Minibinder designs against a Terasakiella pyridoxamine 5'-phosphate oxidase family protein

Target sequence: MNGLSKQSLAPPPFHDGEKAIQSRLGVRERVAQIGARFIRRFLPDQHRDFYANLGHIYVAALDKTGAPWASLFPGKPGFITSPSDRGIEIHAPLPHGDALDGQLKTGCKIALLGIDLATRRRNRLNGLISDKTDDRITIDAEQSFGNCPKYIQRRQLEITPPARPTQPIEERDHLPSDLQALITQADIFFIASRSQDMDIRHENGLDISHRGGPPGFVTVANPQTLTFEDFPGNNFFNTLGNIQSDRRVGLLFLDFTKNRLIQITAWASILWEAENRTIQLDLKRILINPNITLTQTPLEKAK

Starting binder: QRRRLTDDPGSPENRRLLLNLYNTAINFLQMSAADLGMSEEEAEAFRREVAAEYAEAKALLDYYRR

Predicted starting complex, target first:
Amino acid sequence: MNGLSKQSLAPPPFHDGEKAIQSRLGVRERVAQIGARFIRRFLPDQHRDFYANLGHIYVAALDKTGAPWASLFPGKPGFITSPSDRGIEIHAPLPHGDALDGQLKTGCKIALLGIDLATRRRNRLNGLISDKTDDRITIDAEQSFGNCPKYIQRRQLEITPPARPTQPIEERDHLPSDLQALITQADIFFIASRSQDMDIRHENGLDISHRGGPPGFVTVANPQTLTFEDFPGNNFFNTLGNIQSDRRVGLLFLDFTKNRLIQITAWASILWEAENRTIQLDLKRILINPNITLTQTPLEKAK
Amino acid sequence: QRRRLTDDPGSPENRRLLLNLYNTAINFLQMSAADLGMSEEEAEAFRREVAAEYAEAKALLDYYRR
């Protein structure tokens, strides 16, 4: 290990991949200042309260090959607790047949995205699995921070285990036509990515990010290729910084019509057009998991 | 090497920098105190700091759009 000053009081907020994108876009110095203040190694009380009120939470972790997957923990308010400001506990399993089944082990990195679509609030927690039992997973915080409400369309979303017996999952290496239609109509998905190195440094780990837009913002170029435009955000570039150094990503789409989770592994490329970015996704594996119940209710906007 | 936004604000490169800094600022100005992890008083102070940079960047961007 070589790189950390013995006088550092806090881990750097960004790894080399993130810094490279920030430098390319001329925001490196400002984002370094914000990151040092904004990205914490603990949860502020406001974030602890936020996680405790969630009914589900999105997750990124690695499978045994090192590929990131995006998934979620279905539950109900109260299934997440924060006994101290050092982390959280999740008291629910992953869906039956999930890509991450058997992969969440003590000592592994994990990324969490808490997002409440009804209030347009989202907060991130990246960290380490410090303890796991049959019915509980404990995550120690390495990076805790909030995000703005941009690109979140308000709706009430309930995600619960199904009331019916479990069913087998399906696997494909390309998108069947009904999934192409699903993705073309999607206004939301989640993307998991990882740093090139996976080690004890807090800036090295996973990210799980929300992507939102009007239906059609994700293009199905062919049954094995998706593209989407990377819209301007907080300029941390967690996702693009990861993709820059390790192209492997995990995608999660929600099929509200058929009550399915669509988990996809892919290799991502950044296609630059001046300051604009298009992400190309070359799909590798597609898992279709019916062991979930997904309900959404649109919320009327108040002006 | 540190760059100042006002050194050559009309250059295409400096306009791109101003746009990126403007977008960074507007994201943080949209966040609630709760999501910033701050008291209301701390959040207001933080927003005033960001707003000064934001206002300068915005004024330069608006000028060069004409």

All structures and binding effects here were computed rather than measured, and may be mistaken.

1. The first design made P12W and N27A in the binder's first helix. P12 had no steady target contact, while N27 lay against target C148, G233 and N234 and hydrogen-bonded to the G233 backbone. If tested, the pair was expected to come out ahead of the starting binder, and it became the running best. W12 reached target E275, and A27 still touched target C148 and N234. The added aromatic surface or the smaller side chain at 27 may have outweighed the lost hydrogen bond.

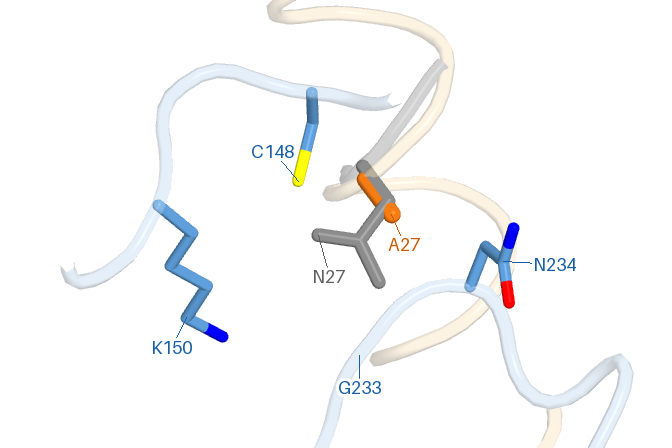
N27A beside target C148, G233 and N234, with the old side chain gray, the new one orange and target residues blue. Here and below, any dashes link polar atoms that lie close in one sampled model; some don't hold up in repeat predictions, and the text doesn't count them.

2. Next came N20S and L29M, both in helix 1. N20 had hydrogen-bonded to the backbone of target L25 and, through its own backbone, to target N235; L29 had no steady partner. The variant was predicted to bind less tightly than the running best and was dropped. S20 added a bond to target N235 but lost L25, probably because serine was too short to span both. Binder E53 also lost its salt bridge to target R30.

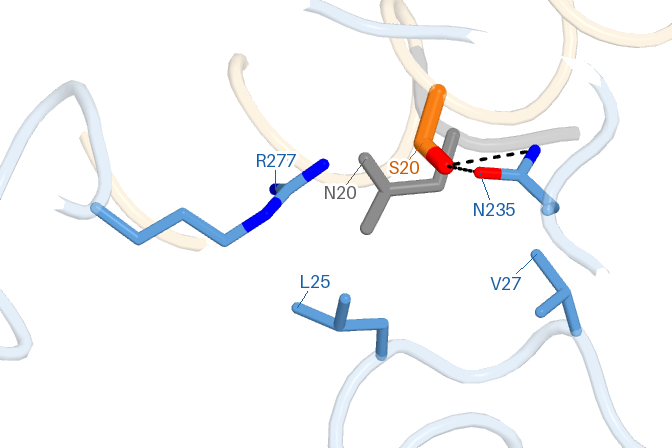
N20S among target L25, V27, N235 and R277.

3. Q30M changed a helix 1 residue that rested on target P149. L36K changed one in the loop between the helices, which touched target F38 and made a backbone hydrogen bond to target R40. Together the edits severely compromised predicted affinity and were discarded. No reliable complex emerged, so contacts could not explain the result, though a charged lysine would plausibly suit the ring of target F38 poorly.

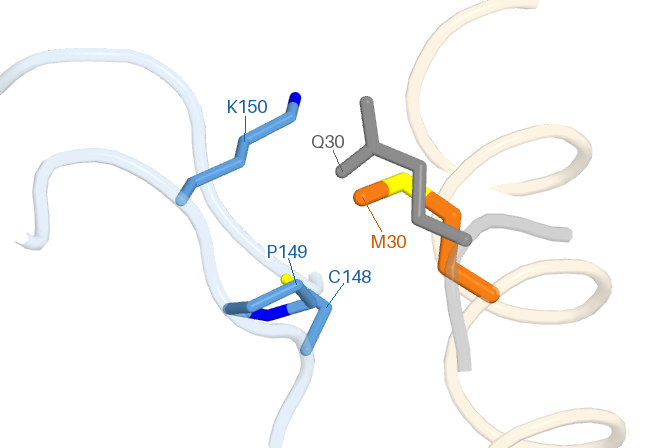
Q30M near target C148, P149 and K150.

4. E49M and E53R replaced the helix 2 glutamates that formed salt bridges with target R37 and R30, respectively. In a test, this design was expected to fall far behind the running best, which stayed unchanged. M49 only grazed target R37, and R53 held target R30 through a backbone hydrogen bond. Removing negative charge opposite these arginines, while adding a positive one, was the likely cost.

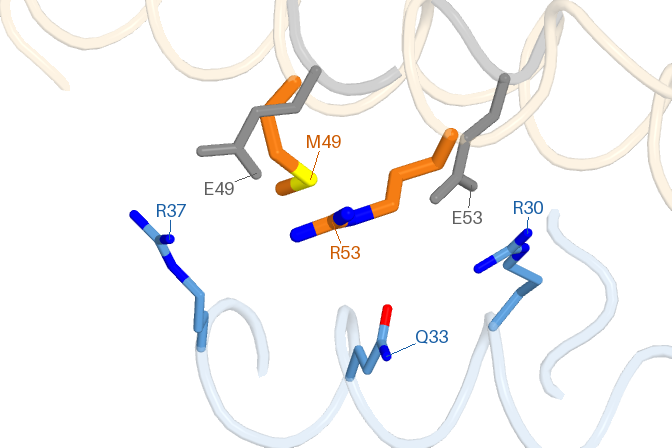
E53R and E49M with target R30, Q33 and R37.

5. A27Q was paired with E49R. A27 had sat against target C148 and N234, and E49 had formed the salt bridge to target R37. The variant was predicted to bind far less tightly than the running best and was set aside. Its placement on the target was uncertain. Glutamine may have crowded a snug site, or arginine may have been repelled by target R37.

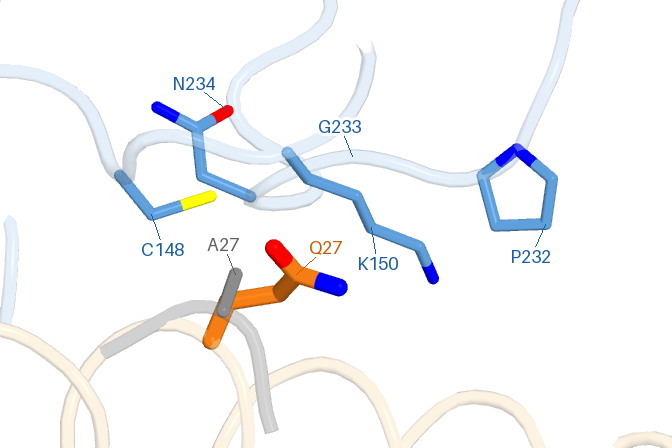
A27Q amid target C148, K150, P232, G233 and N234.

6. L17V shortened a helix 1 side chain touching target L25, and V50D put an acid on helix 2 where valine had just brushed target R30. The edits left predicted affinity about the same and were not kept. V17 touched target G26, and D50 formed a salt bridge with target R30 while binder E53 lost its own. One acid seemed simply to have taken over from another.

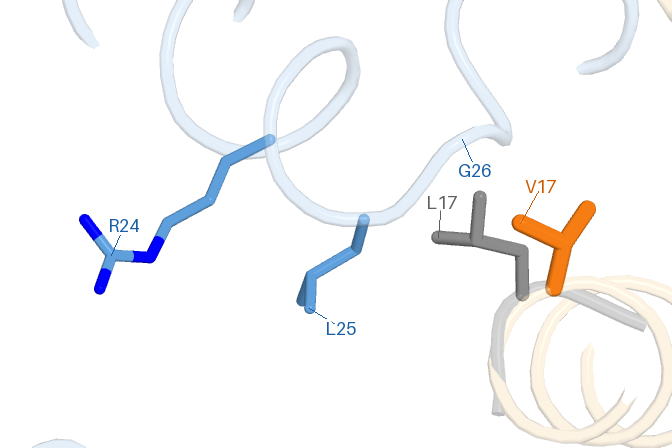
L17V alongside target R24, L25 and G26.

7. N20D and E53R altered the asparagine bonded to target L25 and N235 and the glutamate paired with target R30. If tested, the design was expected to trail the running best by a wide margin, so it was dropped. The binder shifted, with D20 touching target F237 and forming a salt bridge to target R277. R53 sat close to the like charge of target R30, and binder A27 and F28 both left target N234. Repulsion and the displaced helix probably outweighed the new contacts.

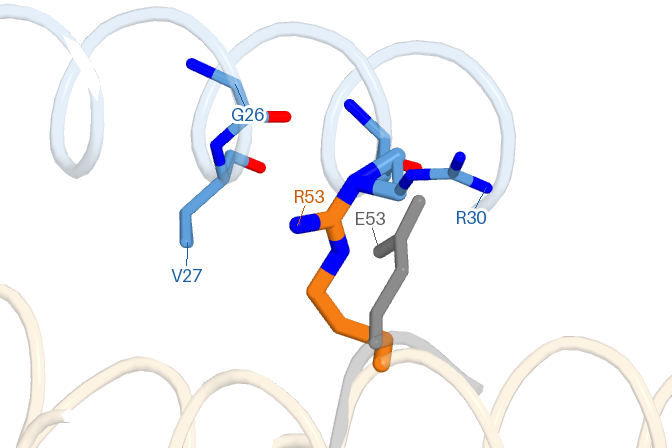
E53R near target G26, V27 and R30, with the old binder laid onto the new pose.

8. This design combined I26K in helix 1 with L36F in the loop. I26 had no steady target contact, while L36 touched target F38 and bonded through its backbone to target R40. The variant was predicted to bind more tightly and became the running best. F36 kept the leucine's contacts, K26 found no partner, and binder E49 gained a salt bridge to target R30. An aromatic ring may have fitted target F38 better, although neither edit was tried alone.

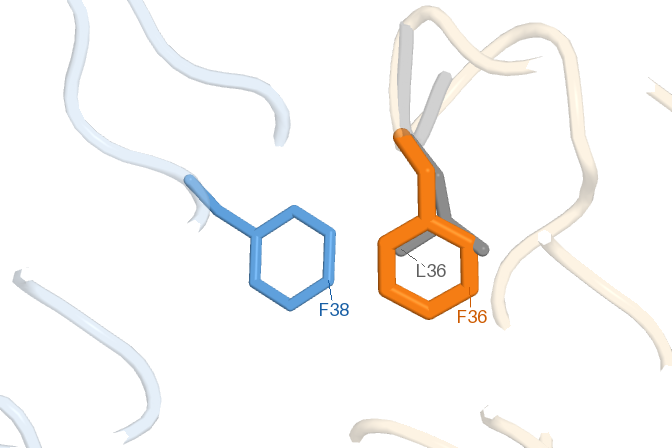
L36F next to target F38.

9. R16E, N23L, M31R and D35R were made together. In helix 1, R16 had bonded to the backbone of target A274 and E275, and N23 had touched target P232. In the loop, M31 lay along target G146, N147 and C148, while D35 made a backbone bond to target H47 and a salt bridge to target R121. The edits sharply reduced modelled affinity and were discarded. The binder could not be placed reliably. Reversing the charges facing target R121 and E275, or burying a charge at binder position 31, could each have contributed.

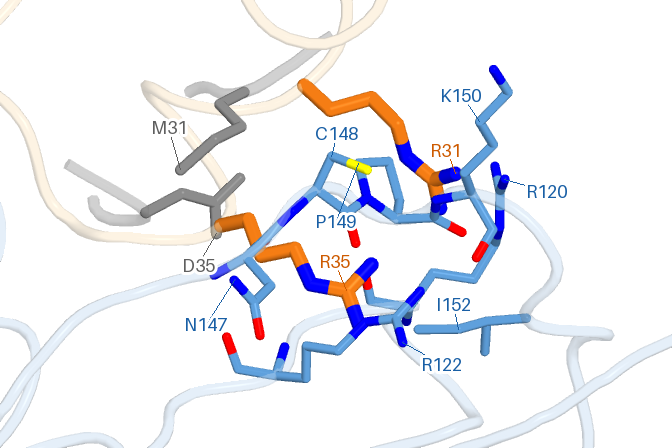
D35R and M31R near target R120, R122, N147 and C148, with the variant laid onto the earlier design's pose.

10. Q1M and T6N in the N-terminal loop, L29M in helix 1 and A59G in helix 2 all changed residues with no steady target contact. If tested, the design was expected to come out ahead, and it became the running best. None of the new side chains engaged the target, so their contacts did not explain the gain. Elsewhere, binder R4 bonded to the target G26 backbone, binder R15 formed a salt bridge with target E275, and binder F46 reached target I34. Binder R16 let go of target A274 and E275. Since L29M was tolerated here, N20S looked the likelier cause of the loss in design 2.

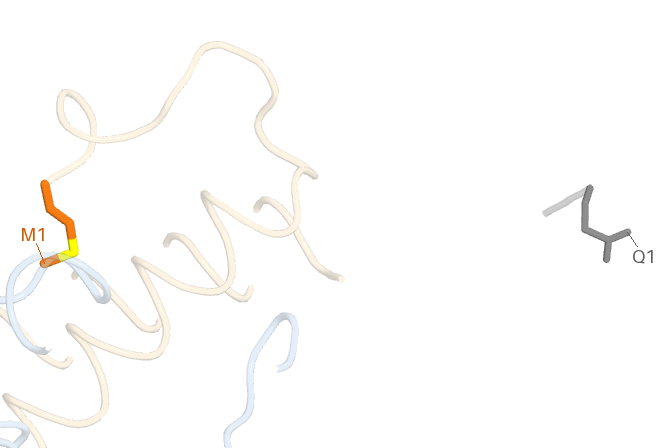
Q1M, with the old binder laid onto the new pose and no target residue close enough to draw.

11. W12F and F46W changed the sizes of two aromatic residues. W12 had rested on target A274, and F46, in helix 2, on target I34 and F38. The variant was predicted to bind much less tightly than the running best and was not kept. Both rings retained their partners, with F12 adding target E275 and W46 adding target R37. However, binder R4 lost its bond to target G26 and binder R15 its salt bridge to target E275, which may have mattered more than the extra packing.

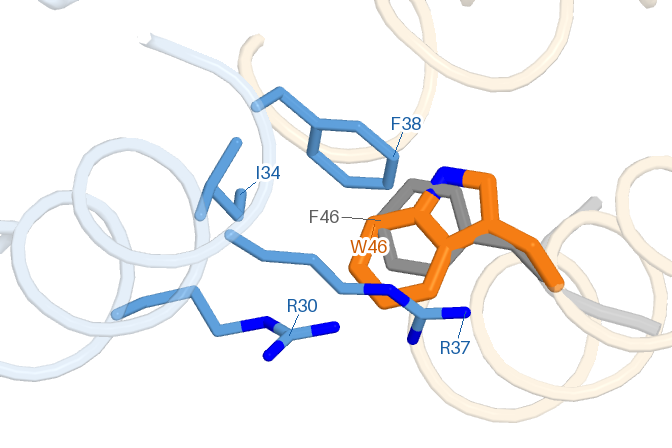
F46W among target R30, I34, R37 and F38.

12. W12L came with F28N. W12 had touched target A274, and F28, in helix 1, had nestled among target I34, N234 and F236. The edits greatly compromised predicted affinity and were dropped. There was no dependable bound structure to inspect. A small polar asparagine would probably fill the largely hydrophobic site at 28 poorly, though losing the ring at 12 may also have counted.

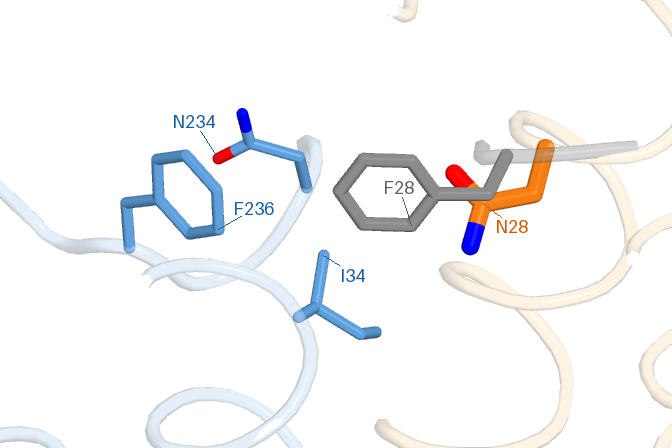
F28N with target I34, N234 and F236, the variant laid onto the earlier design's pose.

13. N23Q lengthened the side chain against target P232, and F46Y added a hydroxyl to the ring against target I34 and F38. In a test, this design was expected to finish behind the running best, which was retained. Q23 gained a hydrogen bond to target K150. Y46 bonded to target R30 and touched R37 and F38, but no longer I34. Binder R4 and R15 again lost their polar links to target G26 and E275, and the new bonds apparently did not make up the difference.

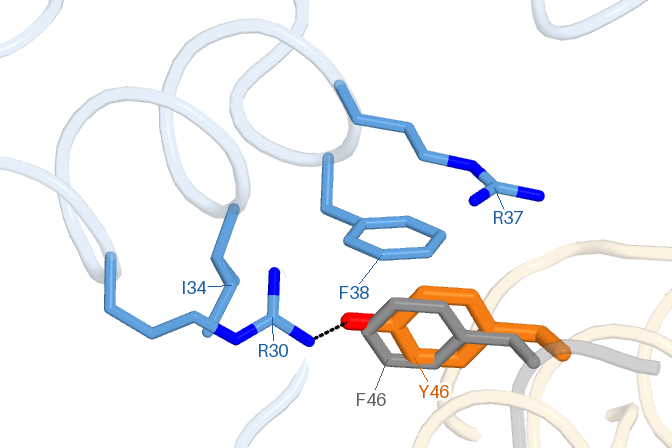
F46Y beside target R30, I34, R37 and F38.

14. A27G removed the methyl group touching target C148 and N234, and G37I replaced the loop glycine whose backbone bonded to target R40. The variant was predicted to bind far more weakly than the running best and was discarded. Its position on the target remained unresolved. Glycine may have loosened helix 1, or the branched isoleucine may have distorted the loop.

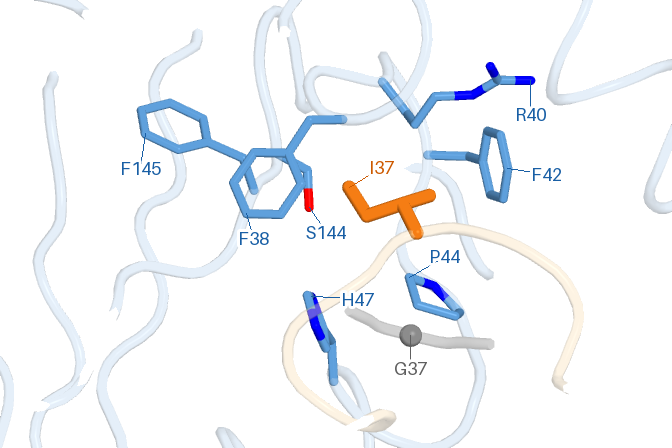
G37I near target F38, R40, P44 and H47.

15. L19M and N20R changed neighbors in helix 1. L19 had leaned on target E275, and N20 had linked target L25 and N235. The edits cut computed affinity heavily and were not carried forward. M19 made no steady contact, and R20 kept the bond to target L25 but lost N235. Binder R4, W12 and R15 lost interactions too, suggesting that this end of the binder sat less well, perhaps because arginine was too long for the site.

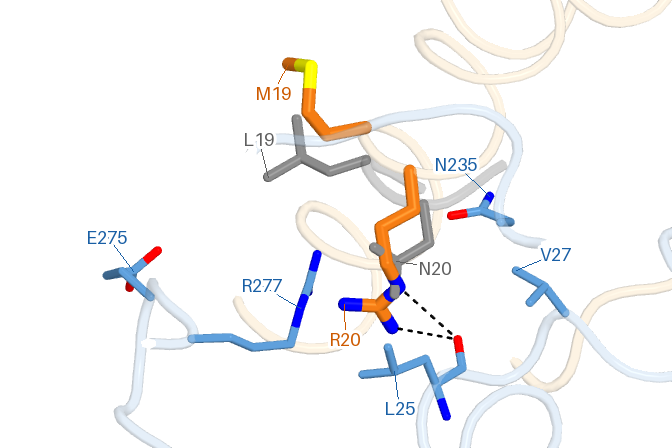
N20R and L19M with target L25, V27, N235, E275 and R277.

16. F36I in the loop was combined with F46D, E49F and E53R in helix 2. F36 and F46 had both touched target F38, F46 also met target I34, and both glutamates paired with target R30. If tested, the design was expected to land far behind the running best, and it was dropped. No trustworthy complex was obtained. The edits probably mismatched the surface, putting an acid against hydrophobic residues and removing the acids opposite an arginine.

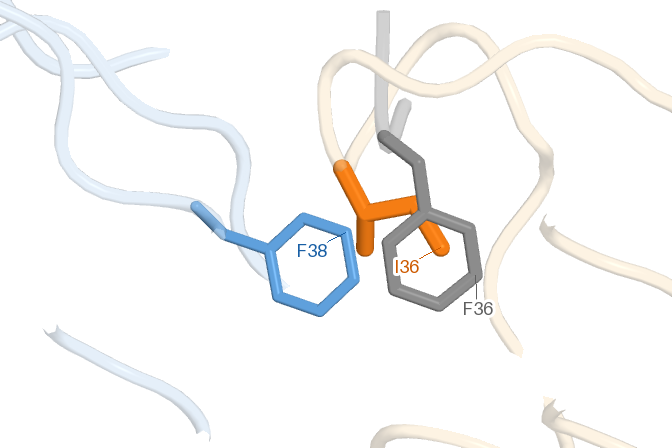
F36I beside target F38, with the variant laid onto the earlier design's pose.

17. R15Q and N20D altered the helix 1 arginine paired with target E275 and the asparagine bonded to target L25 and N235. The variant was predicted to bind far less tightly than the running best and was set aside. Q15 had no steady contact, and D20 kept only its backbone bond to target N235. Glutamine lacks the charge for a salt bridge, and aspartate lacks an amide to donate a hydrogen bond to the target L25 backbone, so either edit could have been responsible.

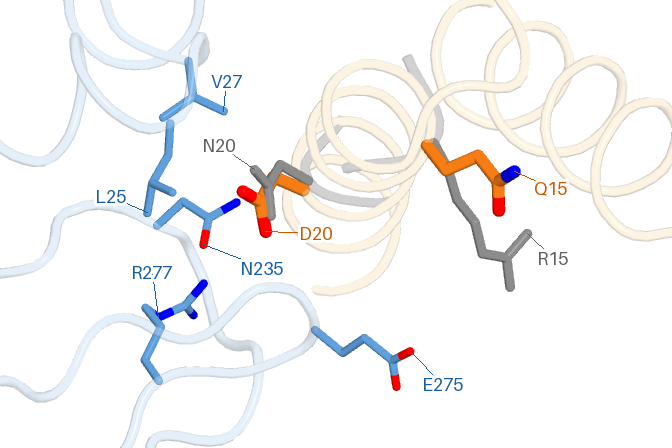
N20D and R15Q among target L25, N235, E275 and R277.

The best design overall was design 10, which carried P12W and N27A from design 1, I26K and L36F from design 8, and its own Q1M, T6N, L29M and A59G. It was predicted to bind far better than the starting binder, and its interface was modelled with confidence.

Final binder: MRRRLNDDPGSWENRRLLLNLYNTAKAFMQMSAADFGMSEEEAEAFRREVAAEYAEAKGLLDYYRR

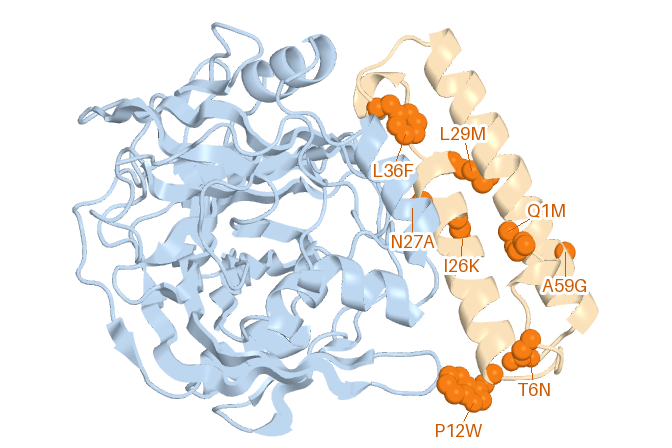
The whole final complex, with the target pale blue, the binder pale orange and side chains that differ from the start as orange spheres.

Because edits always came in groups, the preferences at single positions were inferred. Along binder helix 1, the predictions favored tryptophan at 12 against target A274, a positive charge at 15 for target E275, and asparagine at 20 to link target L25 and N235. Further along, they favored alanine at 27 beside target C148 and N234, and phenylalanine at 28 against target I34 and F236.

In the binder's connecting loop, they favored methionine at 31 along target G146 to C148, an acid at 35 for target R121, phenylalanine at 36 on target F38, and glycine at 37, with the loop backbone bonded to target R40, Q46 and H47. On helix 2, they favored phenylalanine at 46 against target I34 and F38, and acids at 49 and 53 facing the target's R30 and R37 region.

The predictions disfavored designs that put positive charge at binder positions 35, 49 or 53, placed polar or charged side chains at 28, 31, 36 or 46, or replaced binder N20 with serine, aspartate or arginine. Designs with a larger ring at 46 also fared worse despite added contacts, which argued for keeping the existing matches of charge and shape before seeking new ones.